The target was a tail fiber protein from Azospirillum.

Target sequence: MHPGNPEIDVYIGEIRLFSYARLPLGWLPADGRRLSVNHFIALFSLIGTTYGGDGEKEFALPTLESPAPGLQYCIAVGGVFPRLQD

Starting nanobody, numbered sequentially along the chain: QVQLVETGGGLVQAGGSLRLSCAASGRTSSIIIMAWFRQAPGTEREFVALIVGDYFTKYADSVKGRFVISRDNDKNMAYLQMNSLKSEDTAIYYCGAGVTSYGVDSGDYEPYDYWGQGTQVTVSS

Folding the sequences together gives this model.
Amino acid sequence: MHPGNPEIDVYIGEIRLFSYARLPLGWLPADGRRLSVNHFIALFSLIGTTYGGDGEKEFALPTLESPAPGLQYCIAVGGVFPRLQD
Amino acid sequence: QVQLVETGGGLVQAGGSLRLSCAASGRTSSIIIMAWFRQAPGTEREFVALIVGDYFTKYADSVKGRFVISRDNDKNMAYLQMNSLKSEDTAIYYCGAGVTSYGVDSGDYEPYDYWGQGTQVTVSS
Repeated sequence: MHPGNPEIDVYIGEIRLFSYARLPLGWLPADGRRLSVNHFIALFSLIGTTYGGDGEKEFALPTLESPAPGLQYCIAVGGVFPRLQD
Repeated sequence: QVQLVETGGGLVQAGGSLRLSCAASGRTSSIIIMAWFRQAPGTEREFVALIVGDYFTKYADSVKGRFVISRDNDKNMAYLQMNSLKSEDTAIYYCGAGVTSYGVDSGDYEPYDYWGQGTQVTVSS
């Protein structure tokens, strides 16, 4: 078995609960931080300014409180671009 | 692993219209974003329009209301419909495509992984 097999995909914008502080590449804490629209355009195209920001230079991630000590909700900024229903 | 080829450039009178096409081949299913940039002599390459997936679009202020970007994922094509052309629209137009969905503020990240060779658009007065 080859290490790093990419058989498992993650959708951009997917939210997961993680038990560790050092996150995998492509994930950020769902802590309400502001991100550059230009640098995160794919995520912006999915969530827009739903959680804040001016929608021109920046937008905000959702803020999701930790459900227990040592856990954190995170949002995927990288991955497969979802095909959304109309 | 993605090749991009622009077509549709040419000479057009001011006030006229032109439609550029960008054909993608290779591993096109991984393409998240497609964009058009342009470069006039003596200037830096400037953003014109982008499309994420096949519906979310963003335009430079200088072309908003005159240009329309669209994408046909089934045919692996992106298009730029250019209307009400002005002499200042004269440039080489480049198609770019990105398979990477995010970057950081550092100068090392480039959101467009592949570029075409460009097609010349010349608007005469």

All structures and binding outcomes described here came from computation rather than experiment.

The first variant combined I33V in CDR1, Y55F in CDR2 and Y102E in CDR3. Binder I33 had grazed target I41, Y55 had rested on target F81, and Y102 had lain against target G26, F40, V77 and G78, hydrogen bonding to the G26 backbone. Per the model, these mutations probably impaired recognition severely. No reliable pose emerged, so no single mutation could be blamed.

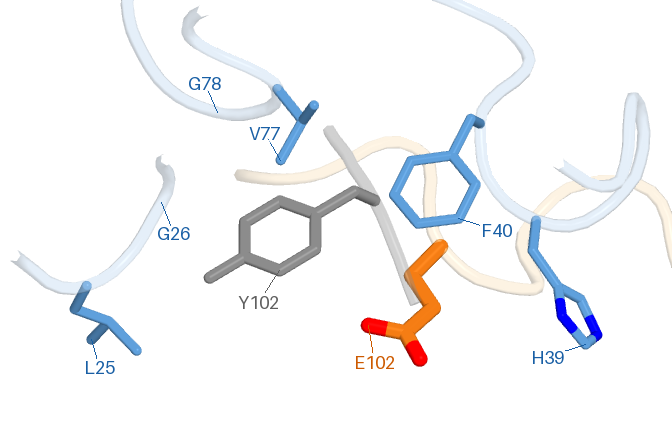
Y102E near target G26, F40, V77 and G78, with the old side chain gray, the new one orange and target residues blue. Each close-up shows one of several predicted models, with close polar atoms joined by dashes; some don't hold up in repeat predictions, and the text doesn't count them.

Y102E was next paired with S29D, at a CDR1 position without stable contact, and G53K, at a CDR2 glycine that brushed target F81. Put simply, the set was predicted to make the binder stick less tightly. The variant could not be placed with confidence, leaving the cause open.

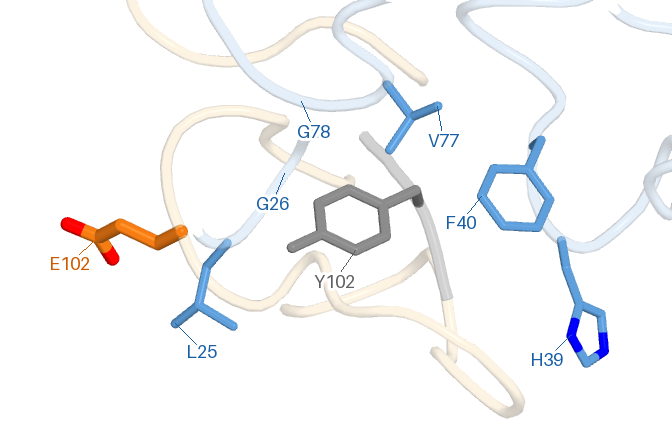
Y102E near target G26, F40, V77 and G78, with the variant laid onto the earlier pose.

I32A, V52A and S101V altered a residue in each CDR. Binder I32 had packed against target F81, V52 against target I41, A42, S45 and F81, and S101 against target I12, with a hydrogen bond to the target's V77 backbone. The modelled complex was likely far looser than with the starting design. Its pose was uncertain, but the alanines may have removed useful hydrophobic surface.

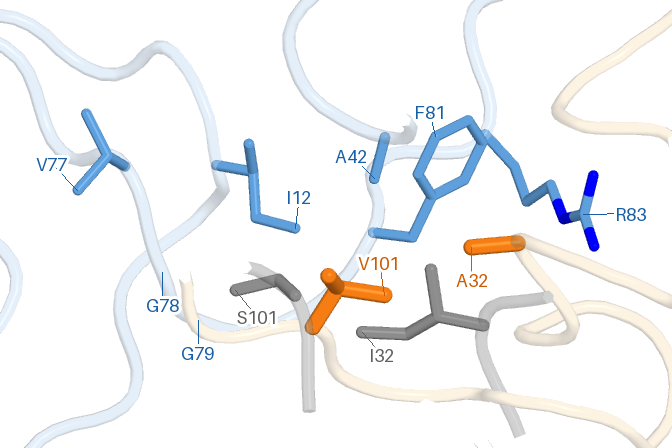
S101V and I32A near target I12, V77 and F81.

I33P, Y102T and G103L replaced the isoleucine beside target I41, the tyrosine against target F40, and a glycine that shared a backbone hydrogen bond with target H39. Predicted association was disfavored relative to the starting design. No dependable pose was found, although proline and the loss of glycine could both have restricted the loops.

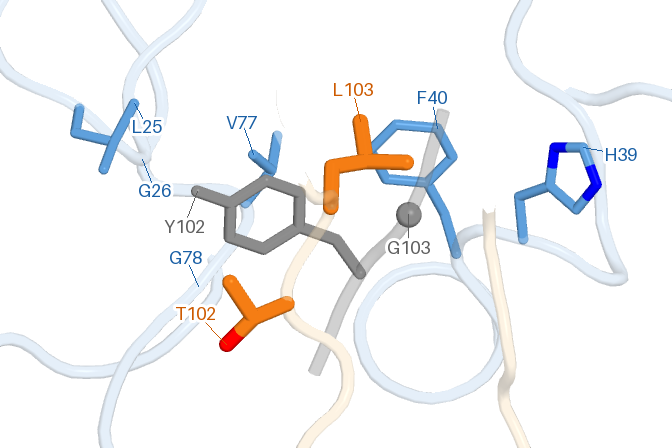
Y102T and G103L near target G26, H39, F40 and V77.

Another variant joined Y102E, again replacing the tyrosine against target G26 and F40, with G107L, at a CDR3 glycine without stable contact. The computed effect on binding was a large improvement, and this became the best design so far. Binder E102 still packed against target F40, V77 and G78, while L107 met target N38. Binder S106 gained hydrogen bonds to the N38 backbone and Y55 one to the target's S45 backbone, although the bonds to target G26 and V77 disappeared. Since Y102E had also appeared in losing variants, the leucine may have mattered by settling CDR3 against N38, but neither mutation was tested alone.

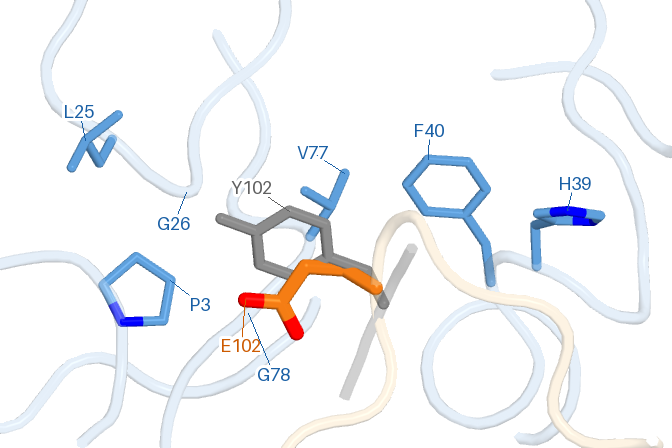
Y102E near target F40, V77 and G78.

On this new background, Y55L and L107Y changed the tyrosine touching target S45 and F81 and the leucine on target N38. According to the model, the pair probably weakened recognition greatly. No trustworthy pose remained. Leucine could not supply the tyrosine's side-chain hydrogen bond, and an aromatic ring may have fitted poorly at binder position 107.

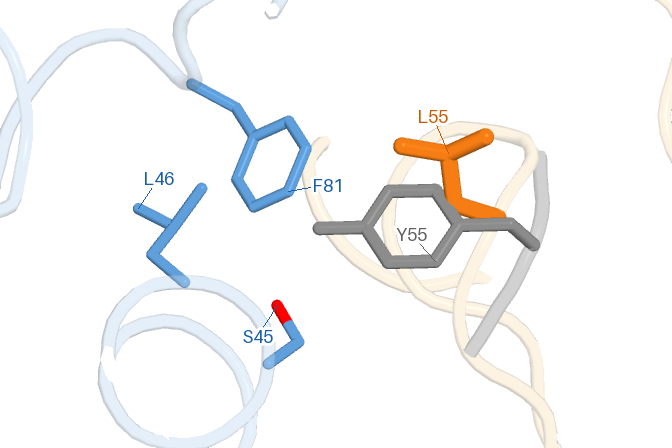
Y55L near target S45, L46 and F81.

D54N in CDR2 and T100N in CDR3 affected residues with no lasting hold on the target. The binder was expected to stick about as before, and the pair was not kept. Neither asparagine found a partner, which probably explained the indifference.

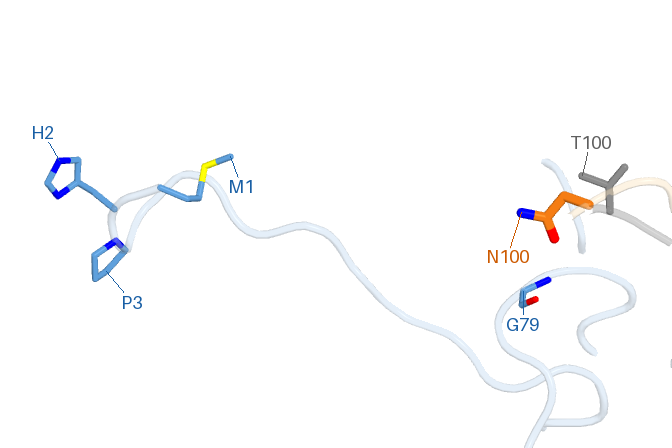
T100N near target M1, H2, P3 and G79.

D105V, S106I and L107P rewrote a stretch of CDR3. Binder D105 had leaned on target H39, S106 had bonded to the target's N38 backbone and touched target I41, and L107 had packed against N38. The predicted complex was likely much looser than with the best design so far. The pose was unresolved; branched residues and a proline may have distorted a segment that relied on backbone pairing.

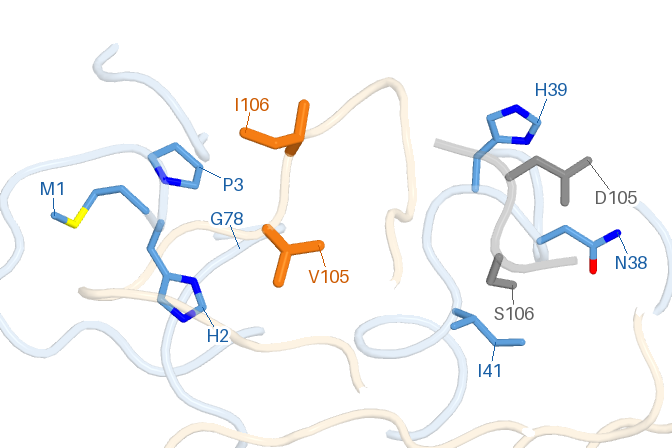
D105V and S106I near target N38, H39 and I41, with the variant laid onto the earlier pose.

G53N, V99Q and D105F replaced the glycine skimming target F81, a CDR3 valine without stable contact, and the aspartate on target H39. Association was strongly disfavored in the prediction. The pose shifted, with binder F105 against target L25, G26 and G78, N53 on target F81 and Q99 unengaged. Binder V52 lost target I41 and A42, and Y55 lost its hydrogen bond, suggesting that the new packing came at the expense of CDR2.

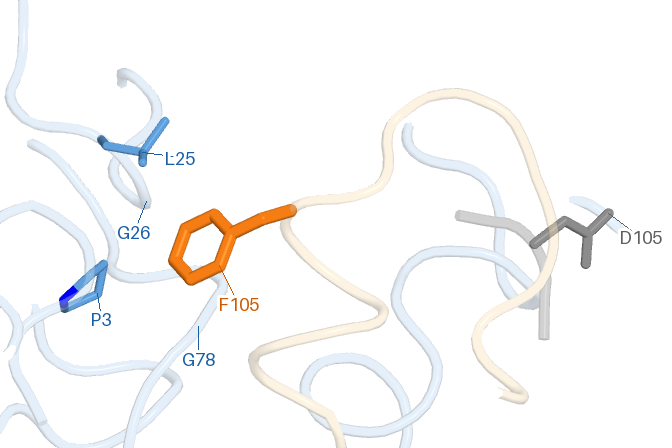
D105F near target L25, G26 and G78, with the old binder laid onto the new pose.

I32F and S101I enlarged the residue on target F81 and a serine that now only skirted target I12, H39 to A42, and V77. The modelled effect was a reduction in binding. Binder F32 kept F81 and reached A42, but V52 lost A42 and I101 merely brushed H39. The ring may have displaced a contact instead of adding one.

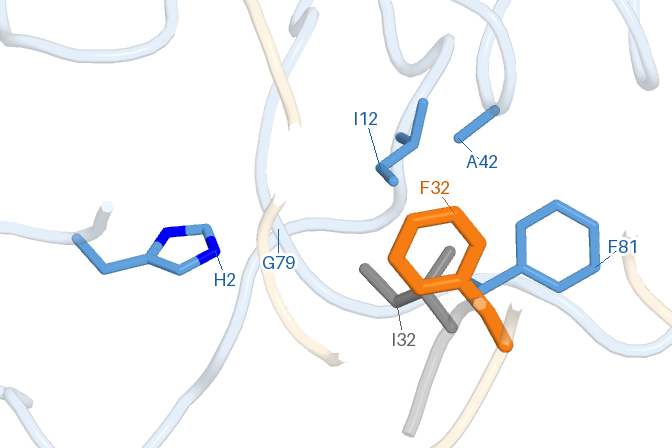
I32F near target A42 and F81.

V52S, V104Y and S106A changed the valine on target I41, A42, S45 and F81, a valine grazing target N38 and H39, and the serine bonded to N38. Per the model, they probably impaired recognition. Binder S52 made only faint contact, Y104 gained nothing, and A106 kept the backbone pairing but lost the other bond to N38. Binder Y55 also released S45 and F81. A small polar residue at 52 plausibly suited this largely hydrophobic patch poorly.

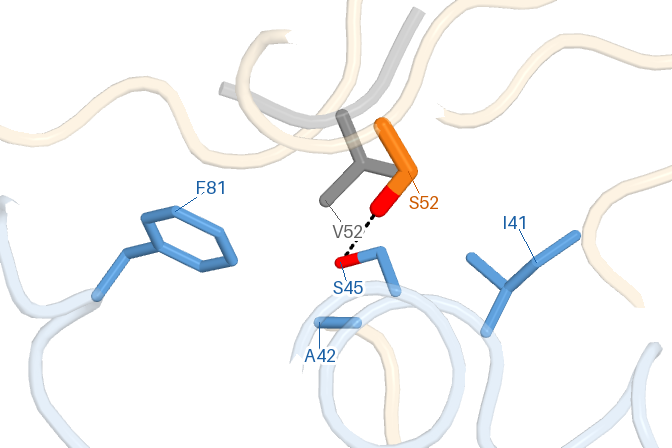
V52S near target I41, A42, S45 and F81.

G53A and E102D added a methyl group beside target F81 and shortened the glutamate on target F40, V77 and G78. The binder was predicted to stick far less tightly. It adopted a different pose, in which A53 touched F81 and D102 had no stable contact. Aspartate retains the charge, so the extra length of glutamate may have been what mattered.

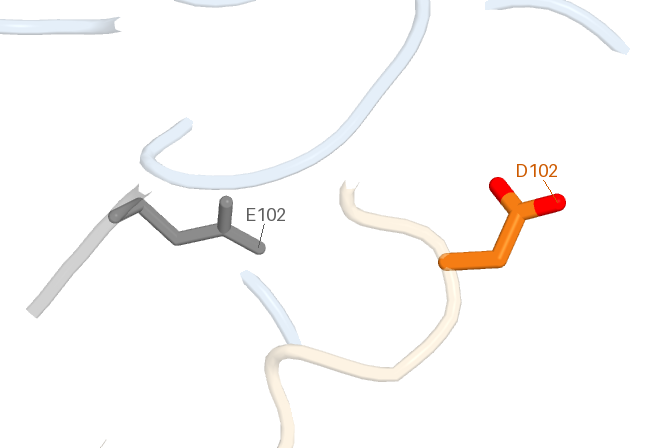
E102D, with the old binder laid onto the new pose and no target residue close enough to draw.

G53K, D54N and Y55H together replaced the glycine near target F81, the unengaged aspartate, and the tyrosine on target S45 and F81. The computed complex was likely tighter, making this the best design so far. Binder K53 and N54 both packed against F81, and N54 bonded to the backbone and side chain of S45, while H55 lost contact. Binder I33 settled on target I41 as V52 left target A42. The asparagine apparently took over the tyrosine's role. It had made no contact in the earlier D54N variant, so its value probably depended on its neighbors.

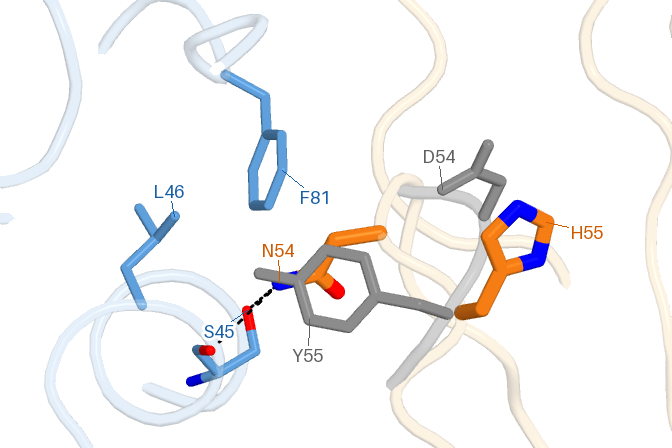
D54N and Y55H near target S45, L46 and F81.

From there, I32Y, T100K and D105W replaced residues that packed on target F81, brushed target H2 and leaned on target H39, respectively. Predicted association was heavily disfavored relative to the best design so far. Binder Y32 touched target A42 and F81, K100 found no partner, and W105 moved to target L25. The shifted pose cost contacts with target F40, I41 and S45. As with phenylalanine, a large ring at 105 may have drawn the binder out of position.

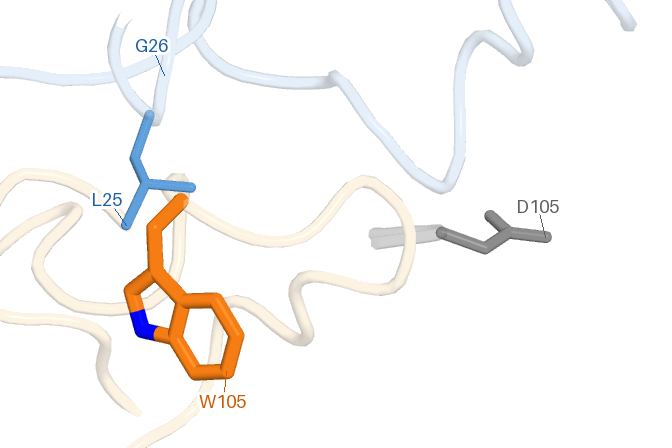
D105W near target L25 and G26, with the old binder laid onto the new pose.

S30G and I33V trimmed a noncontacting CDR1 serine and the isoleucine on target I41. Their computed effect was roughly neutral, and they were not retained. Binder G30 remained unengaged and V33 only grazed I41, suggesting that this packing contributed little.

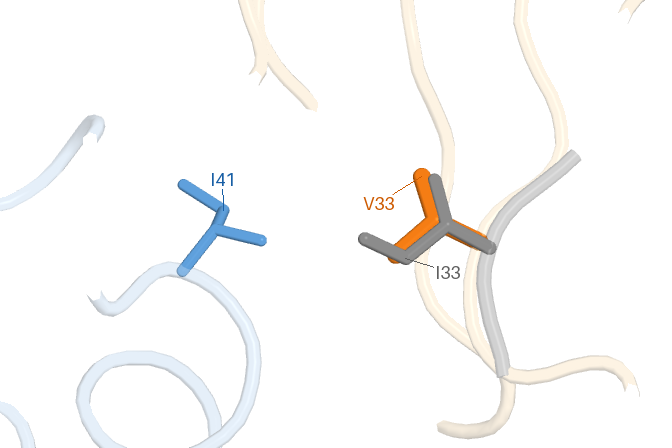
I33V beside target I41.

L50P, S101E and G103L altered a CDR2 leucine just reaching target I41, the serine skirting target I12 and H39 to A42, and the glycine paired with H39. The model indicated that recognition was probably impaired. In a shifted pose, binder P50 packed on I41, E101 made no stable contact, and L103 lay against target G26 and G78. Binder E102 lost target F40 and V77, and N54 its bond to the target's S45 backbone. Leucine may have been unable to follow the glycine's path past H39.

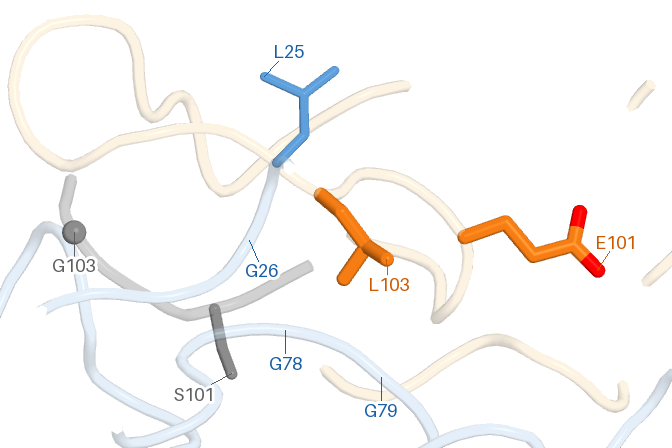
G103L and S101E near target L25, G26, G78 and G79, with the old binder laid onto the new pose.

I33V, again shortening the residue on target I41, was combined with G98L and E110R, at CDR3 positions without stable contacts. Put simply, the binder was predicted to stick more tightly, and all three mutations were kept. Binder V33 only brushed I41, and neither L98 nor R110 engaged the target, so the contacts did not explain the gain. Given the earlier neutral variant containing I33V, a change in CDR3 shape or charge was a possible cause.

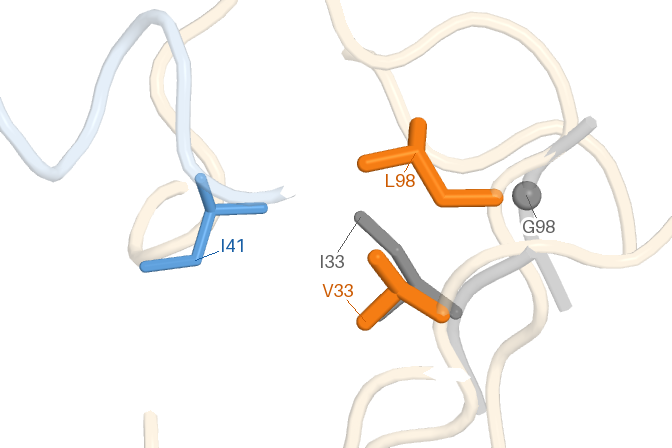
I33V and G98L, with target I41.

This variant was the best overall, with a confidently modelled interface and far better predicted binding than the start. It carried I33V, G53K, D54N, Y55H, G98L, Y102E, G107L and E110R.

Final sequence: QVQLVETGGGLVQAGGSLRLSCAASGRTSSIIVMAWFRQAPGTEREFVALIVKNHFTKYADSVKGRFVISRDNDKNMAYLQMNSLKSEDTAIYYCGALVTSEGVDSLDYRPYDYWGQGTQVTVSS

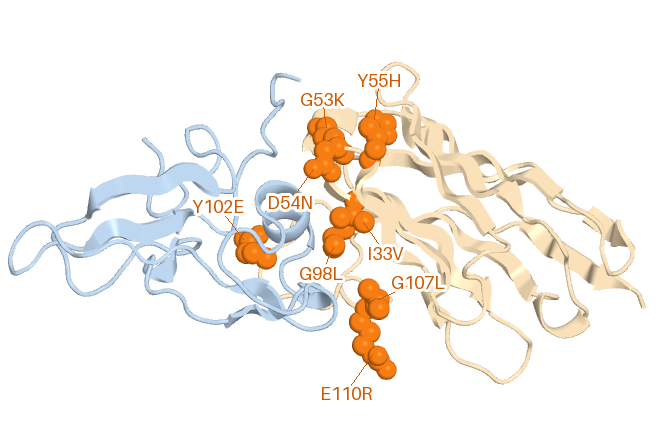
The final complex, with the target pale blue, the binder pale orange and side chains that differ from the start as orange spheres.

The predictions favored a binder that held both the target's helical stretch from N38 to S45 and the neighboring loop residues V77, G78 and F81. Binder I32, V52 and F56 provided hydrophobic packing across target I41, F44, S45 and F81. Binder K53 added to the cover of F81, the N54 amide bonded to S45, and K58 bonded to N38. In CDR3, the preferred arrangement was glutamate at 102 against target F40, V77 and G78, glycine at 103 and aspartate at 105 along target H39, and serine at 106 and leucine at 107 on target N38.

Although mutations were always tested in groups, the predictions argued against shrinking binder residue 52, replacing I32 with alanine or an aromatic residue, shortening E102 to aspartate, or adding bulk at 101, 103 or 105. Variants that gained packing near target L25 and G26 by shifting the pose consistently fared worse in the model than those that kept CDR3 along N38 and H39.